The target is a Fis family transcriptional regulator from Caballeronia.

Target sequence: MSTTIPFGRSAQAAQKRLTKAQLLPIPRAVADELALLAHLSLEALRAGASDIAPAQQLAEVMLISAFLAEAGHGHFPEDALFDTDAMMARIFDGGQRSGRWCVDLEEFDQLAAMVSLYDYQLRRATLGALTDASVRFERFKSGEPYRSLQRRRA

Starting minibinder: MPPFEAQMILIMVKQENNGDVEAVAKKVKKVVETMIKKSGDDSDAKVLISQLPKVFDEEMEKKTLEEILK

Structure prediction before any mutation:
Amino acid sequence: MSTTIPFGRSAQAAQKRLTKAQLLPIPRAVADELALLAHLSLEALRAGASDIAPAQQLAEVMLISAFLAEAGHGHFPEDALFDTDAMMARIFDGGQRSGRWCVDLEEFDQLAAMVSLYDYQLRRATLGALTDASVRFERFKSGEPYRSLQRRRA
Amino acid sequence: MPPFEAQMILIMVKQENNGDVEAVAKKVKKVVETMIKKSGDDSDAKVLISQLPKVFDEEMEKKTLEEILK
Repeated sequence: MSTTIPFGRSAQAAQKRLTKAQLLPIPRAVADELALLAHLSLEALRAGASDIAPAQQLAEVMLISAFLAEAGHGHFPEDALFDTDAMMARIFDGGQRSGRWCVDLEEFDQLAAMVSLYDYQLRRATLGALTDASVRFERFKSGEPYRSLQRRRA
Repeated sequence: MPPFEAQMILIMVKQENNGDVEAVAKKVKKVVETMIKKSGDDSDAKVLISQLPKVFDEEMEKKTLEEILK
């Protein structure tokens, strides 16, 4: 038996980001489904959603897109990210108070640009890049600090 | 942390626990503890706590604060 299967210890966890499978493109069907969900979520906000789910989806898209851009896949300008952050806060707050999650025309155009960037990133990023962005998102949800949305070092 | 990110976390915790007040309060306490441990200060935790009234109703906010202060 000449085949060697590497067995990673926890110090070897970074090595899985270097596997050849991780360098492959995101499967087209998966990328198409993720992009479609983002586009549909934006249309739901345009129409006025009766629950948080579309807004929550786009907030996740914003963070994943920012992580992908930080990794070198596309560009999410820092000013656009700050503007989108403020917009999400208004949509979330308004929806929680009124039961309607919605956007106006200017907000729609800004989020449409973000969804277009995300769609482009999914078509060009590797599976490994998306996996890494997803792991960073899960860490964020658990309370680990995330600094890529913050321009400054104090 | 941006206030939007704090709200996002609180909404997800509420959804993940089906709105159960005790479960949400305990989970948010764990998130606060992780924020302080990993960042070495309480600045993110303060932002998260400041967003409780925007995302949680009065009962959930009150129970969450009680749990954090235990």

All complexes here are computational models, and the binding outcomes are predicted from them rather than measured.

The first candidate, p.Phe4Arg + p.Glu5Met, is predicted to bind far worse than the starting design, which serves as the reference. In the binder's first helix, Phe4 sits against target Ala59, Met62, Asp85, Met88 and Phe92, while Glu5 rests on target Phe140. The candidate has no reliable placement. A charged arginine plausibly suits the largely nonpolar Phe4 site poorly, but this pair cannot separate the two effects.

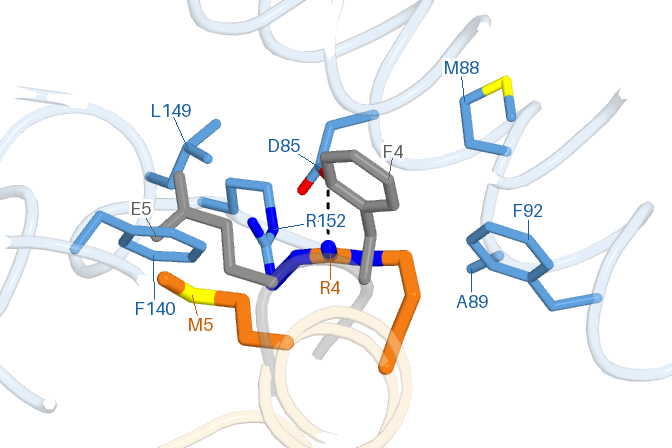
Substitutions p.Phe4Arg + p.Glu5Met, with old side chains gray, new ones orange, and target residues including Met88, Phe92 and Phe140 blue. Throughout, dashed lines are the polar contacts of just the one model drawn; the text goes by what most predictions agree on, which may be fewer bonds.

With p.Gln7Arg, predicted binding is reduced. Binder Gln7, in helix 1, only grazes target Phe92 and Asp93. Arginine could in principle pair with that aspartate, but the modelled complex is too uncertain to show a pairing or explain the loss.

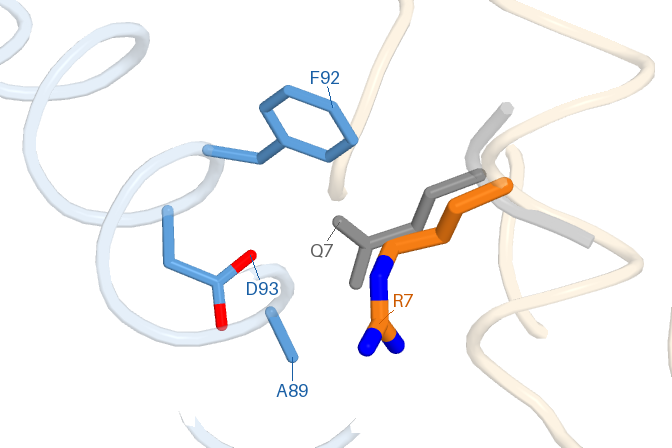
Substitution p.Gln7Arg beside target Ala89, Phe92 and Asp93.

Predicted binding is essentially unchanged by p.Met1His + p.Met12His. The binder's first residue loses a marginal contact with target Phe140. In helix 1, His12 keeps methionine's contacts with target Phe137 and Lys141 and adds a hydrogen bond to target Gln56, as does binder Gln15. The extra bonds bring no net advantage, and neither histidine is kept.

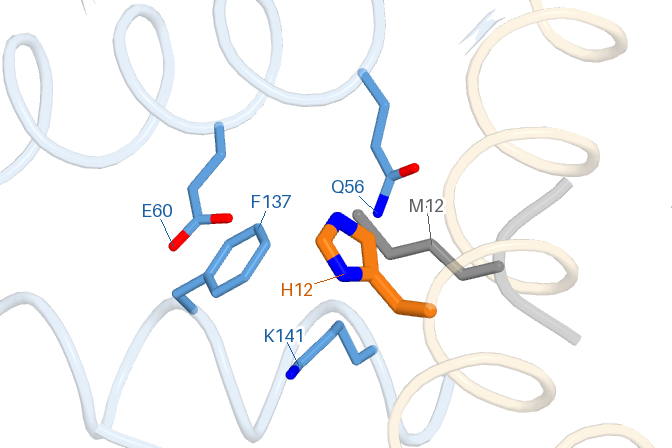
Substitution p.Met12His with target Gln56, Glu60, Phe137 and Lys141.

The p.Pro2Asp candidate is predicted to bind worse. Binder Pro2, in the loop before helix 1, lies against target Asp85. Bringing a second carboxylate there may cause repulsion, although no dependable model of the candidate is available to confirm it.

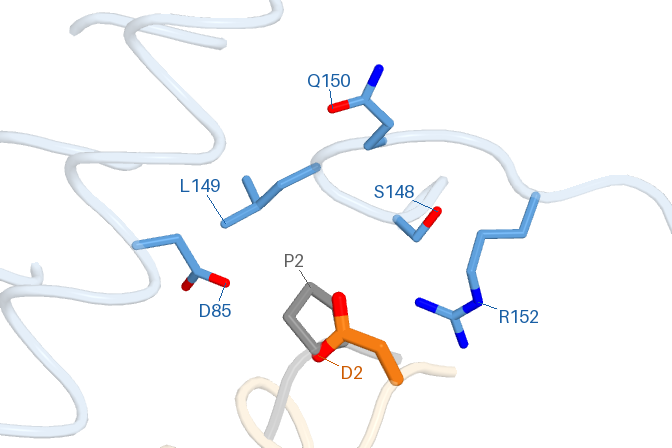
Substitution p.Pro2Asp near target Asp85, Leu149 and Arg152.

For p.Glu5Met + p.Met12Glu, predicted binding is improved. Where binder Glu5 meets only target Phe140, Met5 also reaches Leu63, Leu81 and Tyr146, and its backbone hydrogen-bonds to target Asp85. Binder Glu12 gives up methionine's contact with target Phe137 and forms a salt bridge with Lys141, though it lies near the target's like-charged Glu60. Binder Gln15 gains a hydrogen bond to target Gln56. Both the nonpolar packing and the charge pair could contribute, and both substitutions enter the new reference.

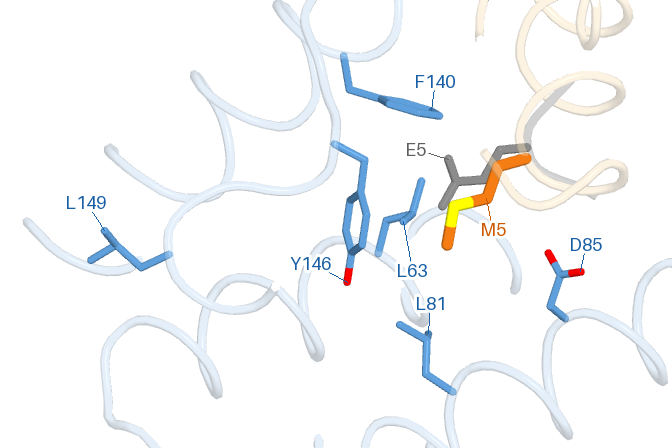
Substitution p.Glu5Met among target Leu63, Leu81, Phe140 and Tyr146.

On this reference, p.Met8Phe sharply reduces predicted binding. Binder Met8, midway along helix 1, touches target Ala59, Leu63, Phe137 and Phe140. Phenylalanine is also hydrophobic, but its rigid ring may be harder to accommodate in this particular sequence. The candidate cannot be placed with confidence, so the cause stays open.

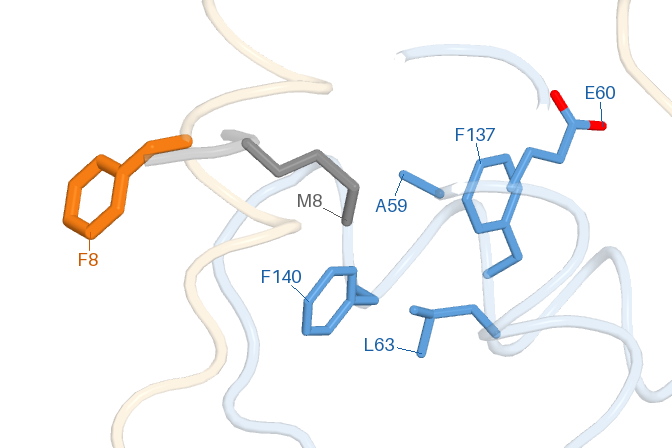
Substitution p.Met8Phe with target Ala59, Leu63, Phe137 and Phe140.

Predicted binding is also greatly reduced by p.Phe4Asp. Binder Asp4 still touches target Asp85 and Ala89 but loses the ring's contacts with Ala59, Met62, Met88 and Phe92, and it puts a negative charge beside Asp85. Binder Met5, Met8 and Ile9 lose packing too. Together with the earlier arginine candidate, this suggests that the site prefers nonpolar bulk to either charge.

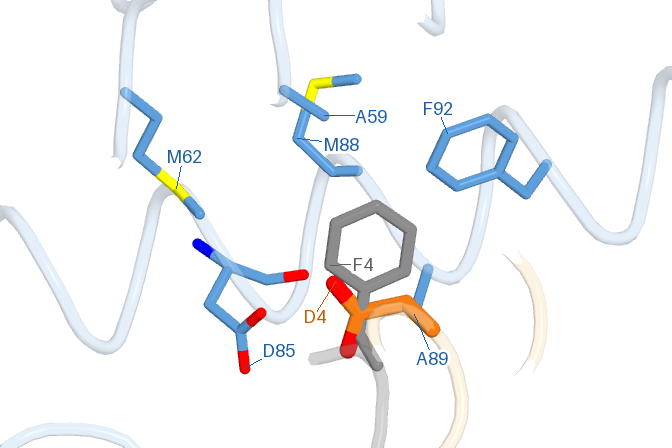
Substitution p.Phe4Asp among target Met62, Asp85, Met88 and Phe92.

Tried on the current reference, p.Gln7Arg is predicted to bind far better. Binder Gln7 has no stable partner here, whereas Arg7 forms a salt bridge with target Asp93 and a hydrogen bond to target Gln96. Its length and positive charge suit this polar patch, apparently outweighing some lost packing elsewhere. The same substitution reduces predicted binding in the starting design, so its value depends on binder Met5, Glu12 or both, perhaps through how they seat the helix. Arg7 is carried forward.

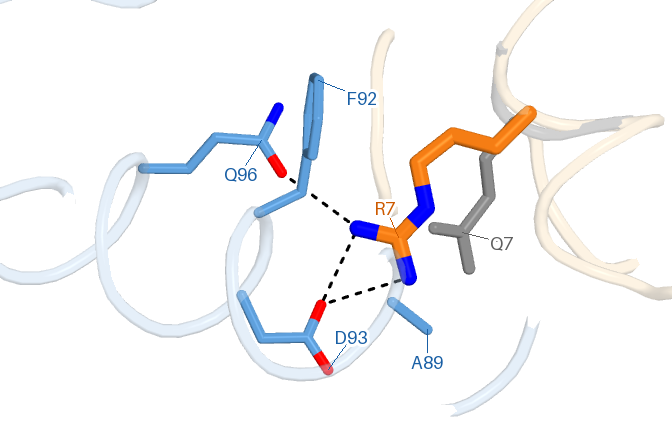
Substitution p.Gln7Arg alongside target Phe92, Asp93 and Gln96.

The pair p.Met8Phe + p.Ala23Lys is predicted to bind much worse. In this reference, binder Met8 rests only against target Ala59, and binder Ala23, in helix 2, makes no lasting contact. The candidate has no trustworthy bound arrangement, so contacts cannot assign the loss to either substitution.

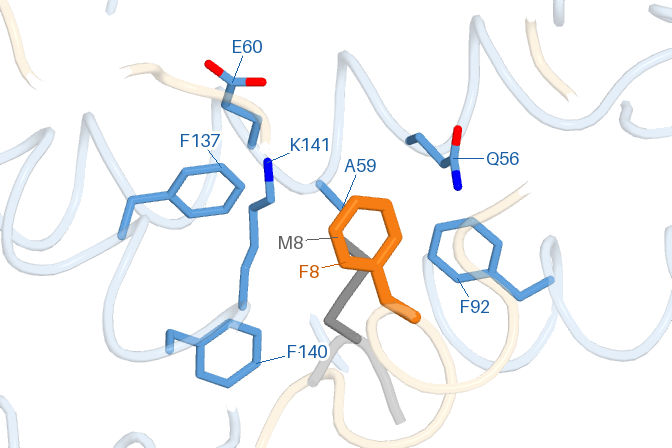
Substitution p.Met8Phe near target Ala59, Glu60 and Phe137.

With p.Met5Glu + p.Leu52Met, predicted binding is strongly reduced. Binder Met5 occupies the site formed by target Leu63, Leu81, Phe140 and Tyr146, while binder Leu52, in helix 3, has no consistent target partner. Returning a charge to position 5 is the likelier cause, but the candidate's placement is uncertain.

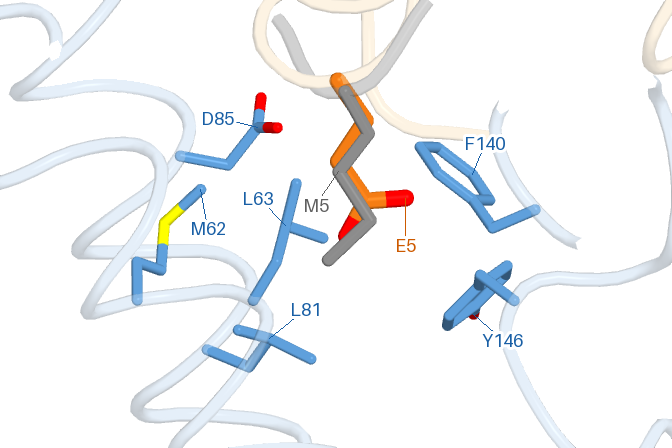
Substitution p.Met5Glu laid onto the reference pose, with target Leu63, Leu81, Phe140 and Tyr146.

Alone, p.Met5Glu is again predicted to bind far worse. Binder Glu5 keeps contact with target Phe140 and Tyr146 but loses Leu63, Leu81 and the backbone hydrogen bond to Asp85. Binder Met1 and Pro2 shed contacts as well. This substitution is therefore enough for a large loss, probably because a carboxylate cannot replace methionine's nonpolar end between the leucines.

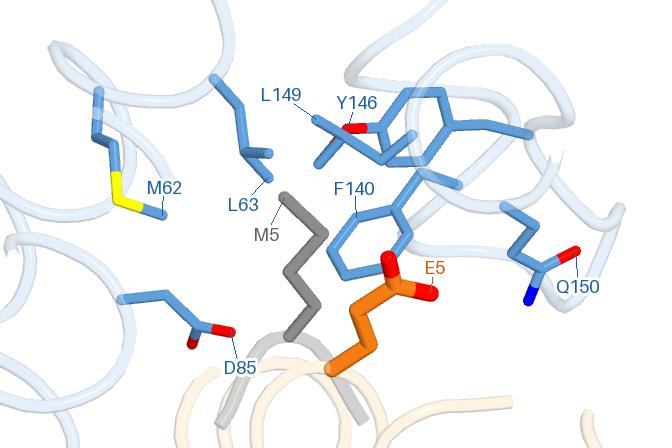
Substitution p.Met5Glu beside target Leu63, Asp85, Phe140 and Tyr146.

The p.Met8Phe + p.Glu61Leu candidate is predicted to bind better. Binder Phe8 extends beyond methionine's contact with target Ala59 to Glu60, Leu63, Phe137 and Lys141. Binder Met5 picks up target Met62, and binder Glu12 is no longer close to target Glu60. Position 61, in binder helix 4, makes no persistent target contact before or after. The broader packing looks useful, yet both earlier Phe8 candidates fare poorly, so the ring cannot take sole credit; Leu61 may help indirectly through the binder's own fold. Both substitutions join the reference.

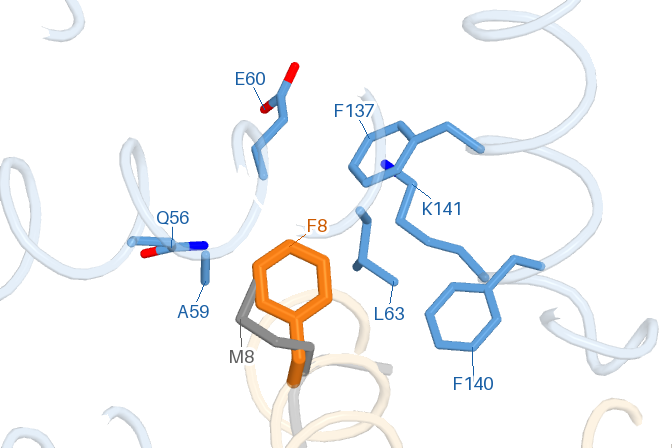
Substitution p.Met8Phe among target Ala59, Glu60, Leu63, Phe137 and Lys141.

Predicted binding is greatly reduced with p.Met5Glu + p.Phe8Met. Binder Glu5 loses methionine's contacts with target Met62, Leu63 and Leu81 and brings its charge near target Asp85. Binder Met8 retains target Ala59, Leu63 and Phe137 but not Glu60 or Lys141. The loss agrees with that from p.Met5Glu alone, leaving the share of position 8 unknown.

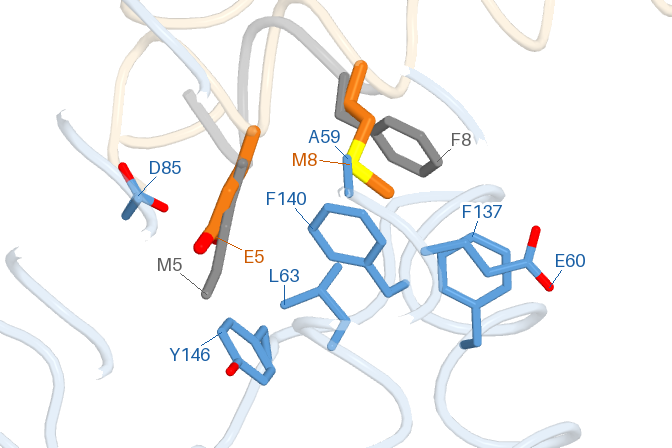
Substitutions p.Met5Glu + p.Phe8Met with target Leu63, Asp85, Phe137 and Phe140.

The candidate carrying p.Asp41Ile + p.Lys54Arg is predicted to bind far worse. Binder Asp41 lies in a loop without a regular target partner, and binder Lys54, in helix 3, has a backbone hydrogen bond with target Gln96. Isoleucine might disturb the loop, but with no reliable complex, the contacts leave this result unexplained.

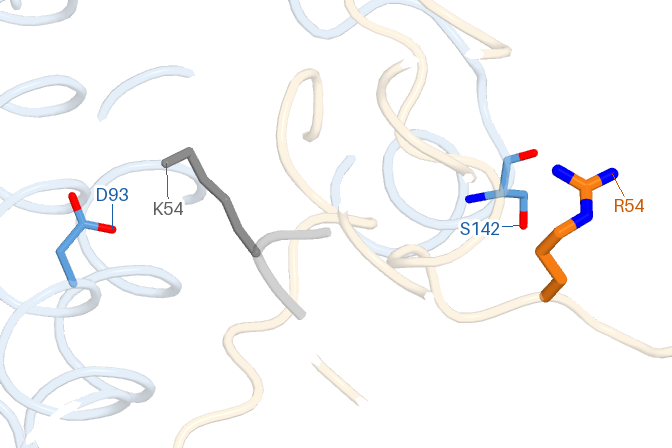
Substitution p.Lys54Arg laid onto the reference pose, with target Asp93 and Ser142.

Combining p.Met5Leu + p.Gln15Ser strongly reduces predicted binding. Branched leucine may fit less well than flexible methionine among target Met62, Leu63 and Leu81. Further along binder helix 1, serine may be too short to keep Gln15's hydrogen bond to target Gln56. Either could matter, and the candidate's uncertain placement settles neither.

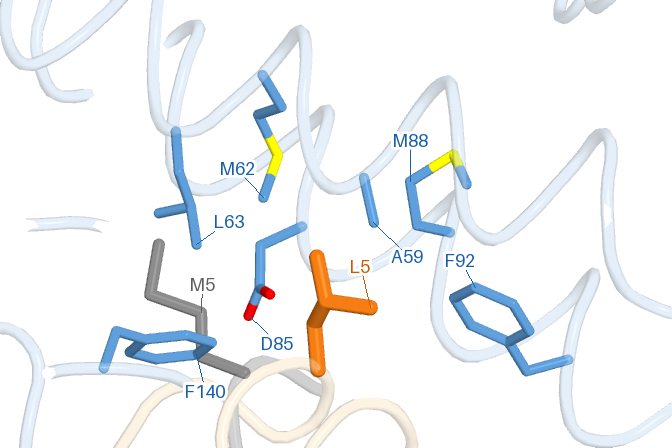
Substitution p.Met5Leu near target Met62, Leu63, Asp85 and Phe140.

For p.Lys54Tyr + p.Val55Gln, predicted binding is much reduced. In binder helix 3, Tyr54 loses lysine's backbone hydrogen bond with target Gln96, while Gln55 bonds to that residue, which valine only brushes. The binder shifts on the target, and its Met5 loses contact with target Met62. The replacement bond apparently does not make up for the altered seating.

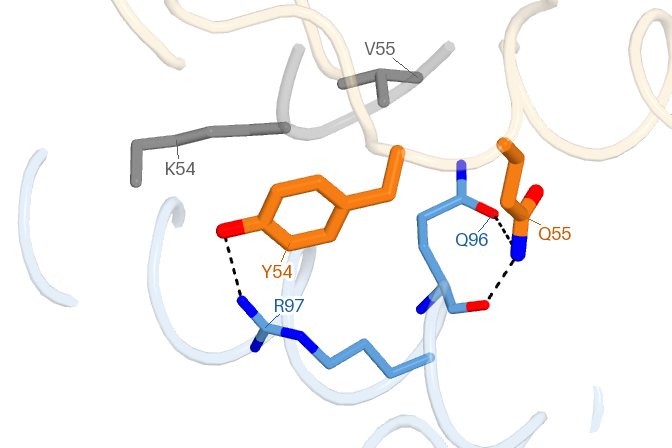
Substitutions p.Lys54Tyr + p.Val55Gln by target Gln96 and Arg97, with the old binder laid onto the new pose.

With p.Gln15Phe, the design is predicted to bind far worse. Binder Gln15 hydrogen-bonds to target Gln56, which a phenyl ring cannot do in the same way. No convincing complex emerges, but this result and the serine candidate are both consistent with a need for polarity and reach here.

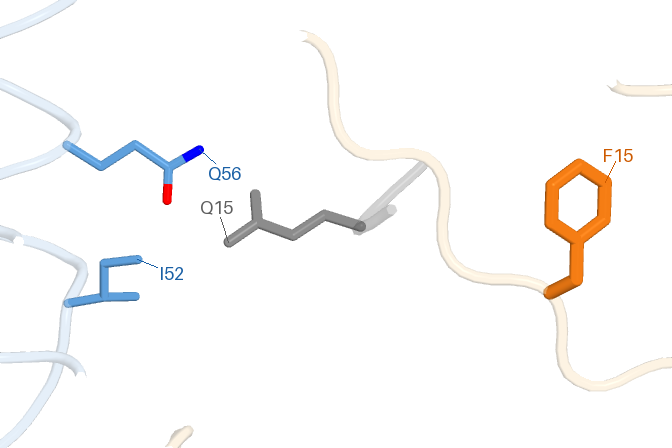
Substitution p.Gln15Phe laid onto the reference pose, with target Ile52 and Gln56.

The best design overall carries p.Glu5Met + p.Gln7Arg + p.Met8Phe + p.Met12Glu + p.Glu61Leu. It is predicted to bind far better than the starting design, and its interface is modelled with confidence.

Final sequence: MPPFMARFILIEVKQENNGDVEAVAKKVKKVVETMIKKSGDDSDAKVLISQLPKVFDEEMLKKTLEEILK

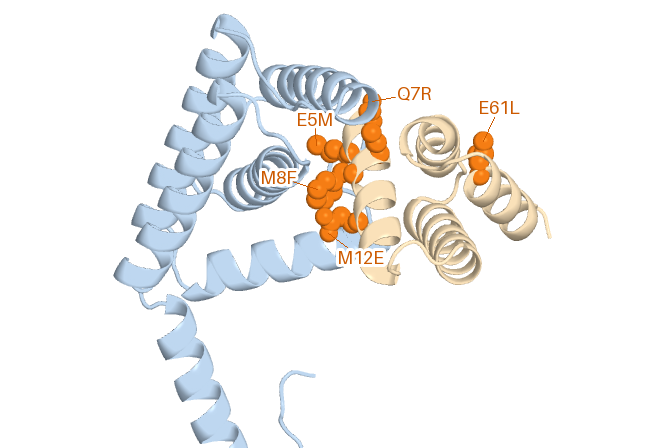
The whole final complex, with the target pale blue, the binder pale orange and side chains that differ from the start as orange spheres.

The predictions favor a binder whose first helix presents a hydrophobic face bordered by matched polar groups. At the center, binder Phe4 supplies a ring for target Ala59, Met88 and Phe92, and binder Met5 extends a flexible nonpolar chain toward target Met62, Leu63, Leu81, Phe140 and Tyr146. Binder position 8 adds hydrophobic packing on target Ala59 and Phe137, though phenylalanine is favored there only alongside binder Leu61.

Around this core, the models favor arginine at binder position 7 for target Asp93 and Gln96, once Met5 and Glu12 are present, and glutamine at 15 for target Gln56. Binder Glu12 complements target Lys141, although its separate benefit is untested. Binder helix 2 adds contacts with target Ser142 through Glu144, and Lys54 in helix 3 is best left in place by target Gln96.

The predictions argue against charge at binder position 4, acidic side chains at 2 or 5 near target Asp85, and phenylalanine at 15. They also favor retesting a chemically plausible substitution after the surrounding sequence changes, since its predicted effect can reverse.